A leucine in a loop of the target, a DUF1934 domain-containing protein from Pseudomonas, lay at the heart of this site, flanked by hydrophobic and charged side chains on neighbouring strands. A 91-residue minibinder covered it with its third and fourth helices and the loop between them. All structures and binding effects described here were inferred by computation, not observed.

Target: MRAHEACDGLKDKKTFIATKNGSPLFETDLITVDNQSTYIIIEGSYRLGFREGQSIRLVIDRSTPDGEQTFVPNQRLREVFYLSMAGKHYAKAGTFNSTLDNINLKYRLNFKLTFNTHAEDIEVDLVIP

Starting binder: NKEKKIRKEQKKLLLKAATYKILSKTDGSAYKEFKKAKKEAIKYFKKNGHSVYAVGLIIELVPSEPGAEKHPEKILDKMLDVLEKSLKKYA

Each design was built on the incumbent, the best binder up to that point, and compared with it. Mutations always refer to the binder.

## Design 1

E65A shortened a loop glutamate that touched target I41 and sat near the like charge of target D34. The mutation left a much weaker predicted binder, with no reliable docking. Relieving repulsion was apparently not enough; the loop may have needed a longer or more polar side chain.

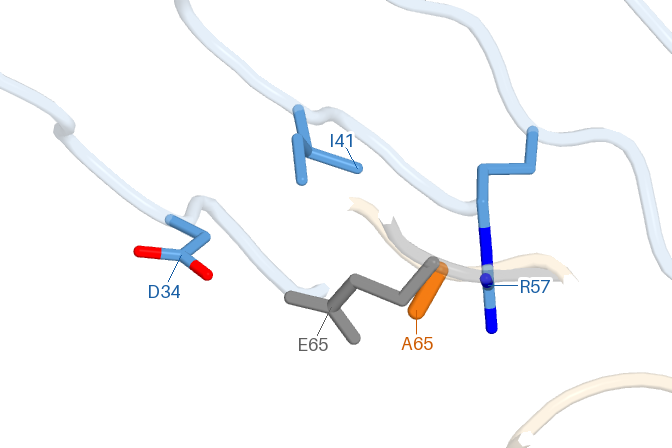
E65A overlaid on the earlier pose near D34, I41 and R57, with the old side chain gray, the new one orange and target residues blue. Each close-up shows one of several predicted models, with close polar atoms joined by dashes; the text follows the consensus of the predictions, so the two can differ.

## Design 2

Y53R replaced a tyrosine lying against target F50, R51 and M85, E65V revisited the loop glutamate, and K85S shortened a lysine grazing target L30. Predicted affinity fell sharply, and no convincing complex formed. Arginine beside target R51 could have been repulsive, though any of the three might have been responsible.

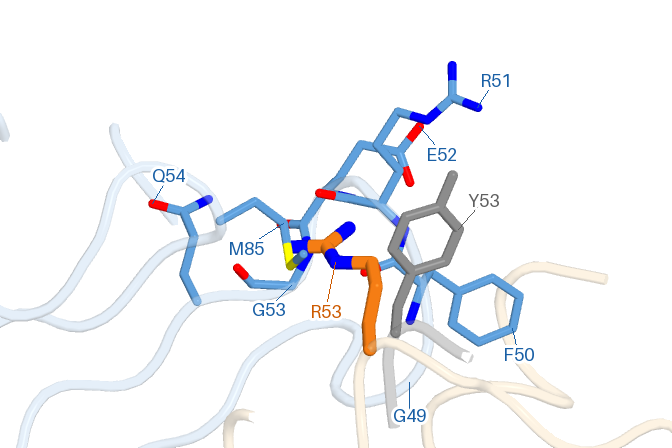
Y53R overlaid on the earlier pose beside target F50, R51 and M85.

## Design 3

L57E altered a leucine nestled among target L48, G53, L83, S84 and M85. It came with E60D, beside target L83, and K85H, near target L30. Carrying these, the binder was expected to attach far less firmly, and its placement became uncertain. Burying a carboxylate in that greasy patch seemed the likeliest cost.

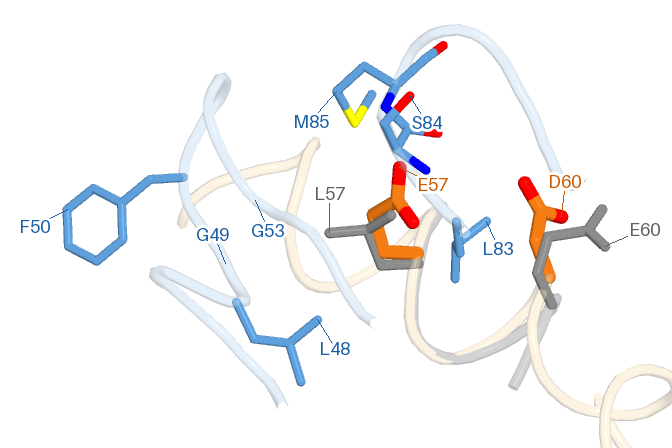
L57E and E60D overlaid on the earlier pose near target L48, L83 and M85.

## Design 4

S51I removed a serine hydrogen-bonded to the target G49 backbone, L61R replaced a leucine against target L48, F81 and L83, and E65I changed the glutamate near target D34. The modeled complex was greatly destabilized, with no dependable pose. A lost hydroxyl and a charge on hydrophobic surface were both plausible causes.

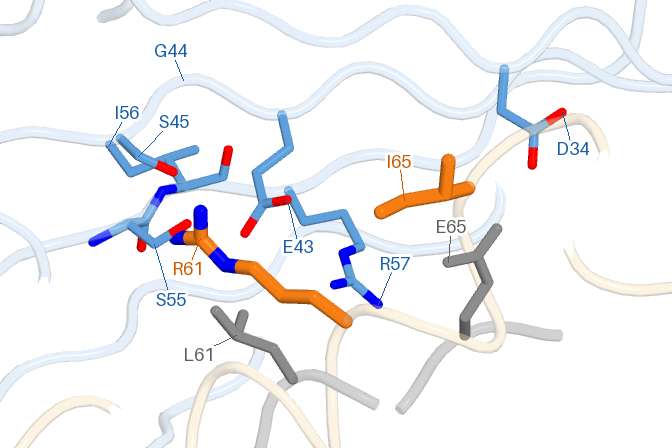
L61R and E65I overlaid on the earlier pose near target D34, E43 and R57.

## Design 5

S64G removed a serine that touched target F81 and hydrogen-bonded to target K88. L83Y enlarged a leucine on target L48, and E84V changed a residue without steady contact. Binding was expected to be much weaker than the incumbent's. Y83 reached target G49 as well as L48, while binder L87 lost G49. G64 only brushed the target, and glycine may also have loosened the helix.

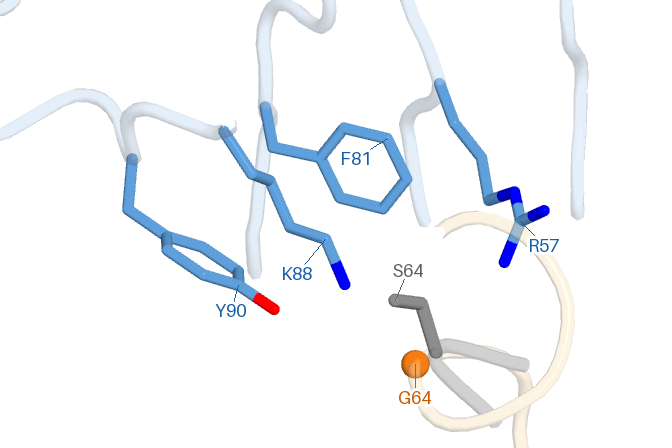
S64G near target R57, F81, K88 and Y90.

## Design 6

K21L and G67L changed residues without steady target contacts, and L83Y again replaced the leucine on target L48. These left a stronger predicted binder, and all three were carried forward. L67 now lay against target Y39, I41 and V59, Y83 spanned target L48 and G49, and L21 stayed off the interface. Added hydrophobic coverage probably helped, though no mutation was tested alone. Evidently Y83 could be accommodated, which cast suspicion on its partners in design 5.

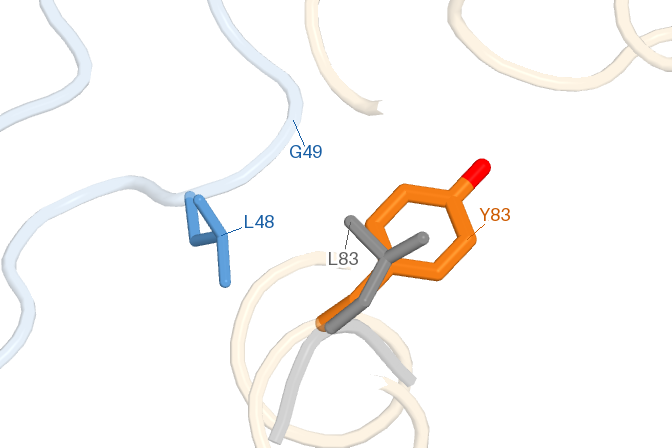
L83Y against target L48 and G49.

## Design 7

K85L replaced a lysine that now rested on target L30. Predicted affinity dropped far below the incumbent's, and the binder found no reliable position. The contacts did not explain this, since leucine should suit a leucine neighbour; perhaps this partly exposed site favored a charged tip.

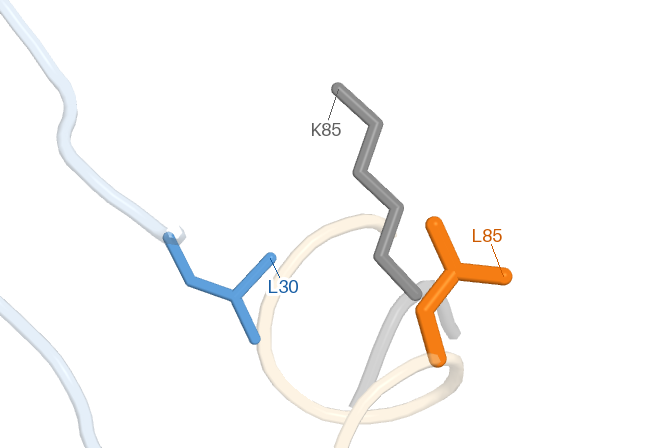
K85L overlaid on the earlier pose beside target L30.

## Design 8

S51E changed the serine bonded to target G49, and L67F enlarged the leucine on target Y39, I41 and V59. Y90I replaced a tyrosine against target Y46, R47 and F50. The binder was predicted to hold far less firmly, without a credible pose. Isoleucine may have been a poor substitute for the broad ring, but three contact sites had changed together.

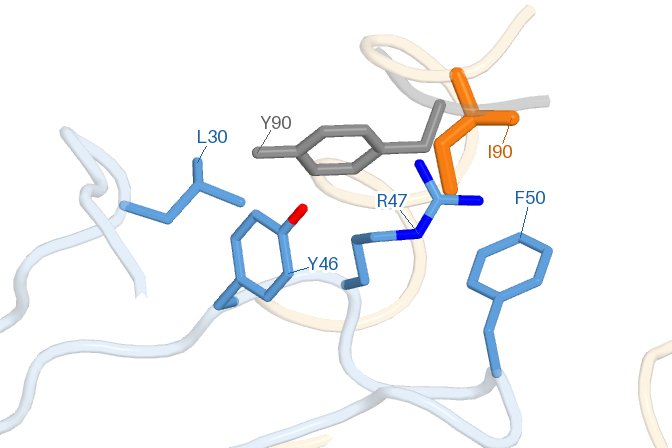
Y90I near target L30, Y46, R47 and F50.

## Design 9

Y53E replaced the tyrosine on target F50, R51 and M85. V82T put a hydroxyl on a valine touching target L30 and L48, and A91V enlarged an alanine grazing target F50. In the model the complex was severely destabilized and its geometry uncertain. Any attraction to target R51 presumably failed to repay the lost nonpolar surface.

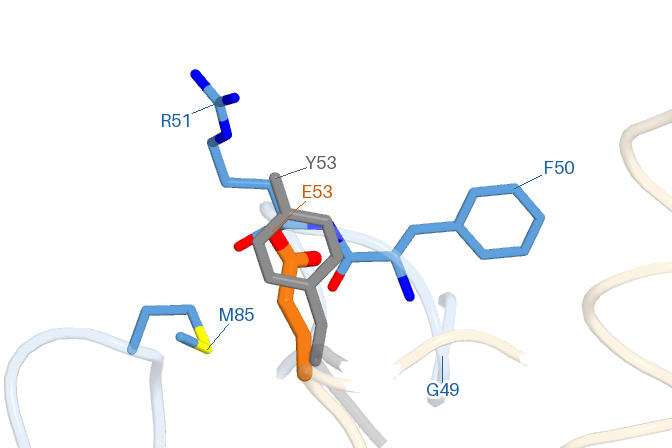
Y53E overlaid on the earlier pose near target F50, R51 and M85.

## Design 10

K78S shortened a lysine that lay on target T32 and hydrogen-bonded to the target V33 backbone. K89I removed a salt bridge to target D29. Expected binding was far weaker than the incumbent's, and no trustworthy pose emerged. Both lysines may have anchored helix 4 along this acidic edge of the site.

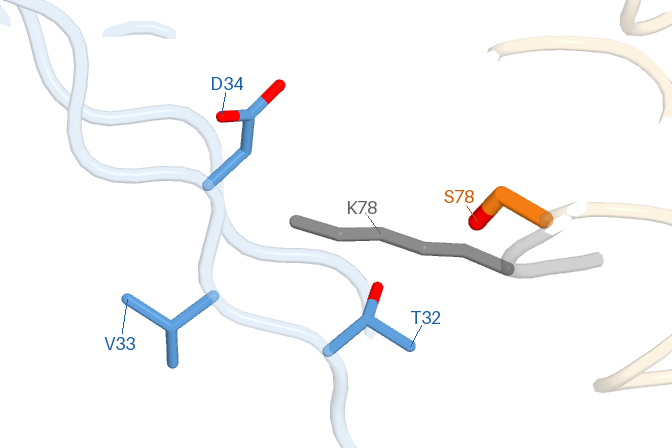
K78S near target T32, V33 and D34.

## Design 11

K35E in helix 2 and P63F in helix 3 changed residues with no steady hold on the target. The pair left a binder predicted to be stronger, and it became the incumbent. F63 only grazed target K88, and E35 remained off the interface, but binder E60 now pressed against K88. Removing proline may have improved the helix, although the charge reversal could also have contributed.

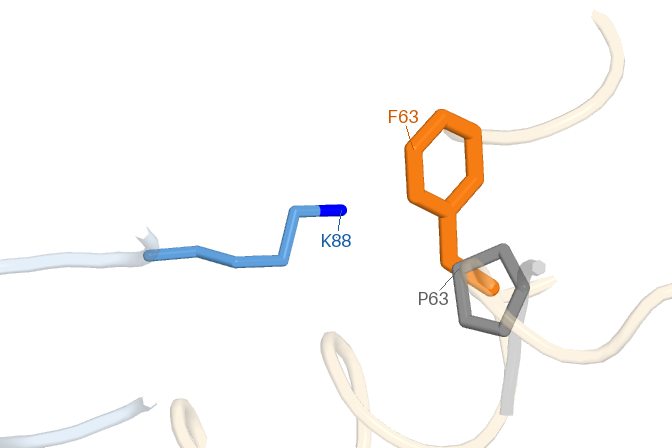
P63F beside target K88.

## Design 12

Y53V shrank the tyrosine on target F50, R51 and M85, and I58M changed a residue skimming target L48. E60V removed a glutamate that touched target L83 and formed a salt bridge with target K88. Predicted affinity diminished greatly, with no settled pose. Valine could reproduce neither the ring's reach nor the charge pair, which probably mattered.

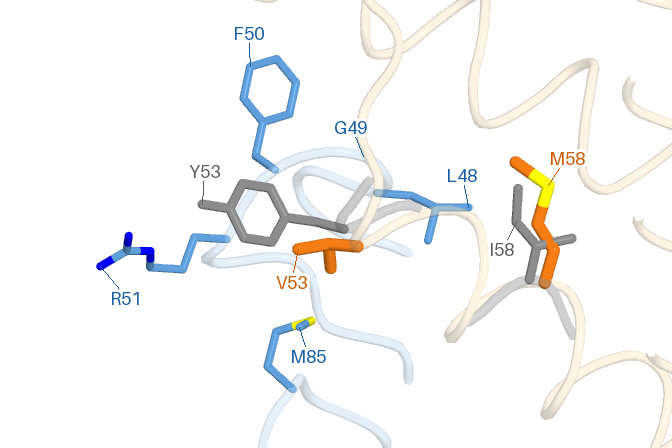
Y53V and I58M overlaid on the earlier pose near target L48, F50, R51 and M85.

## Design 13

L57I and L61Y changed the leucines covering target L48 and L83, while K89R exchanged the lysine paired with target D29. The binder was expected to attach much less firmly. R89 kept the salt bridge, but I57 lost target G53 and S84. Y61 touched target E43 and R57, giving up L48, F81 and L83. The hydrophobic centre seemed sensitive to side-chain shape.

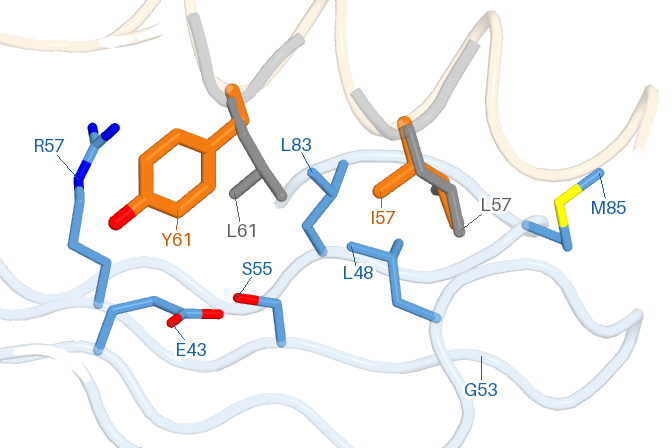
L61Y and L57I among target E43, L48, R57, L83 and M85.

## Design 14

F63M replaced the ring grazing target K88, and A91V enlarged the alanine near target F50. The modeled complex was destabilized, though less severely than in design 13. V91 settled against F50, but M63 made no steady contact, binder L57 lost target G53 and S84, and binder K78 lost target T32. A gain at the rim may have cost fit elsewhere.

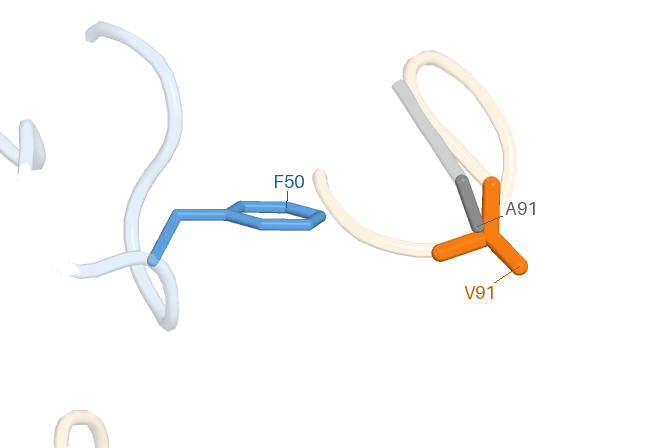
A91V beside target F50.

## Design 15

A54L enlarged an alanine close to target G49, and S64A removed the hydroxyl bonded to target K88. L67P replaced a leucine that by now only brushed target Q36 and Y39. Binding was predicted to be far below the incumbent's, and docking was unreliable. Crowding, a lost hydrogen bond or a constrained loop could each have been the cause.

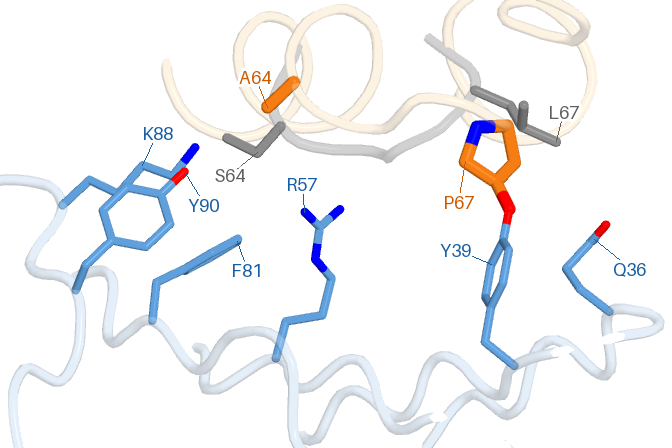
S64A and L67P near target Q36, Y39, F81 and K88.

## Design 16

E60Q neutralized the partner of target K88, S64W enlarged the serine on target F81, and K85H replaced the lysine skimming target L30. These left a much weaker predicted binder. W64 spread across target F81, K88 and Y90, and H85 touched target L30, but Q60 kept only target L83. The extra surface apparently did not compensate for losing the polar bonds to K88.

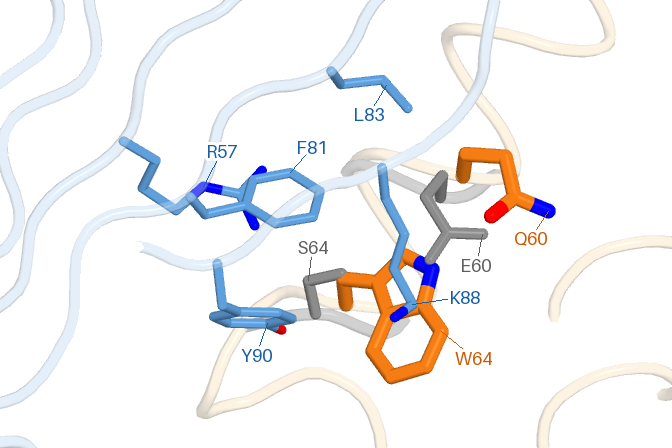
S64W and E60Q near target F81, L83, K88 and Y90.

## Design 17

E65H replaced the loop glutamate, which now formed a salt bridge with target R57 but lay near target D34 and E43. Predicted affinity improved, and the mutation was kept. H65 rested against R57 without the salt bridge, and binder I58 gained target L48, while binder S64 lost its hydrogen bond to target K88. Histidine probably relieved repulsion while keeping bulk and polarity that alanine had lacked in the earlier background.

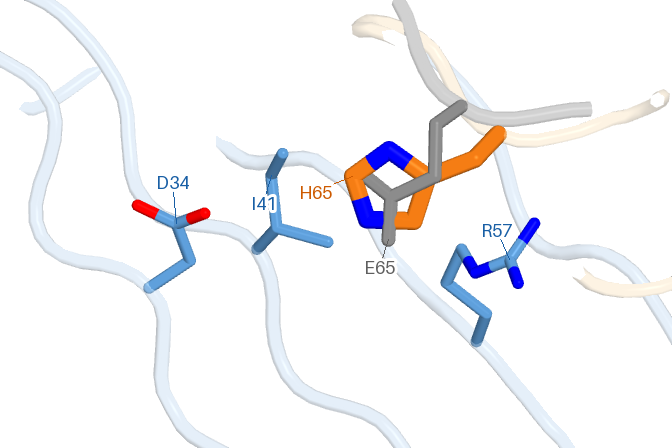
E65H near target D34, I41 and R57.

## Design 18

S64I changed the serine on target F81, and S86V replaced a serine that touched target L48 and hydrogen-bonded to its backbone. The binder was expected to hold much less firmly, and no convincing pose remained. Both branched side chains could have crowded their sites, and valine could not supply that hydrogen bond.

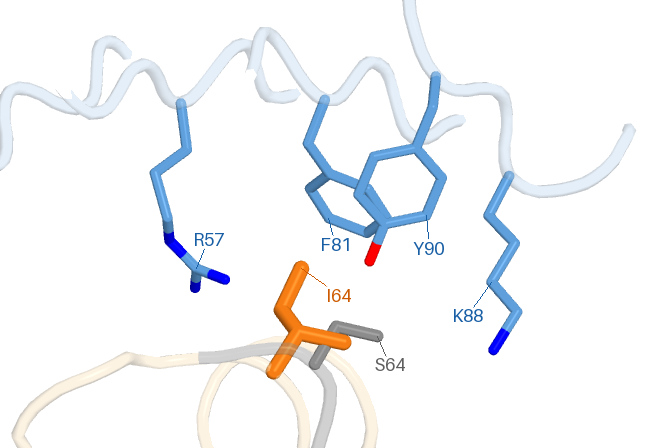
S64I overlaid on the earlier pose near target R57, F81, K88 and Y90.

## What the target wanted

The best binder was design 17, carrying K21L, K35E, P63F, E65H, G67L and L83Y. Its interface was modeled with confidence, and its predicted binding was far better than the starting binder's.

Final binder: NKEKKIRKEQKKLLLKAATYLILSKTDGSAYKEFEKAKKEAIKYFKKNGHSVYAVGLIIELVFSHPLAEKHPEKILDKMLDVYEKSLKKYA

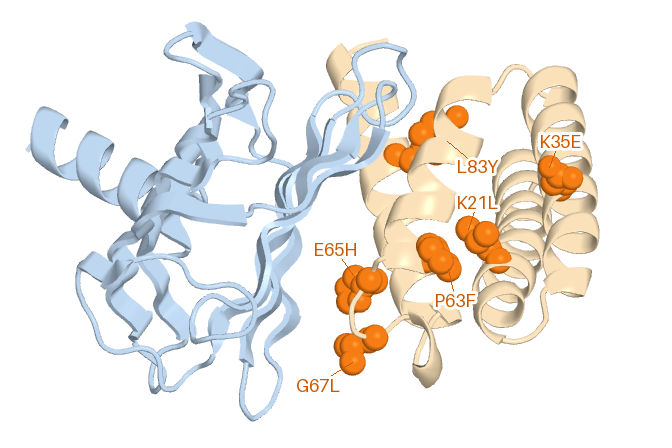
The final complex, with the target pale blue, the binder pale orange and side chains that differ from the start as orange spheres.

The predictions favored a closely fitted hydrophobic cover over target L48, built from binder L57, I58, L61, V82 and Y83. Aromatic rings at binder 53 and 90 flanked target F50, and small serines at 51 and 86 bonded to the backbone of target G49 and L48. Around this centre, they favored binder E60 opposite target K88, K89 opposite target D29, lysines at 78 and 85, and serine at 64. In the binder's loop, histidine at 65 suited target R57 and its acidic neighbours, while P66 and L67 covered target I41.

The models argued against charging or reshaping the central leucines, trimming the tyrosines, removing the serine hydroxyls, or trading polar residues at the rim for greasy ones. Most of those lessons came from combined mutations; only E65A, K85L and E65H were tested alone.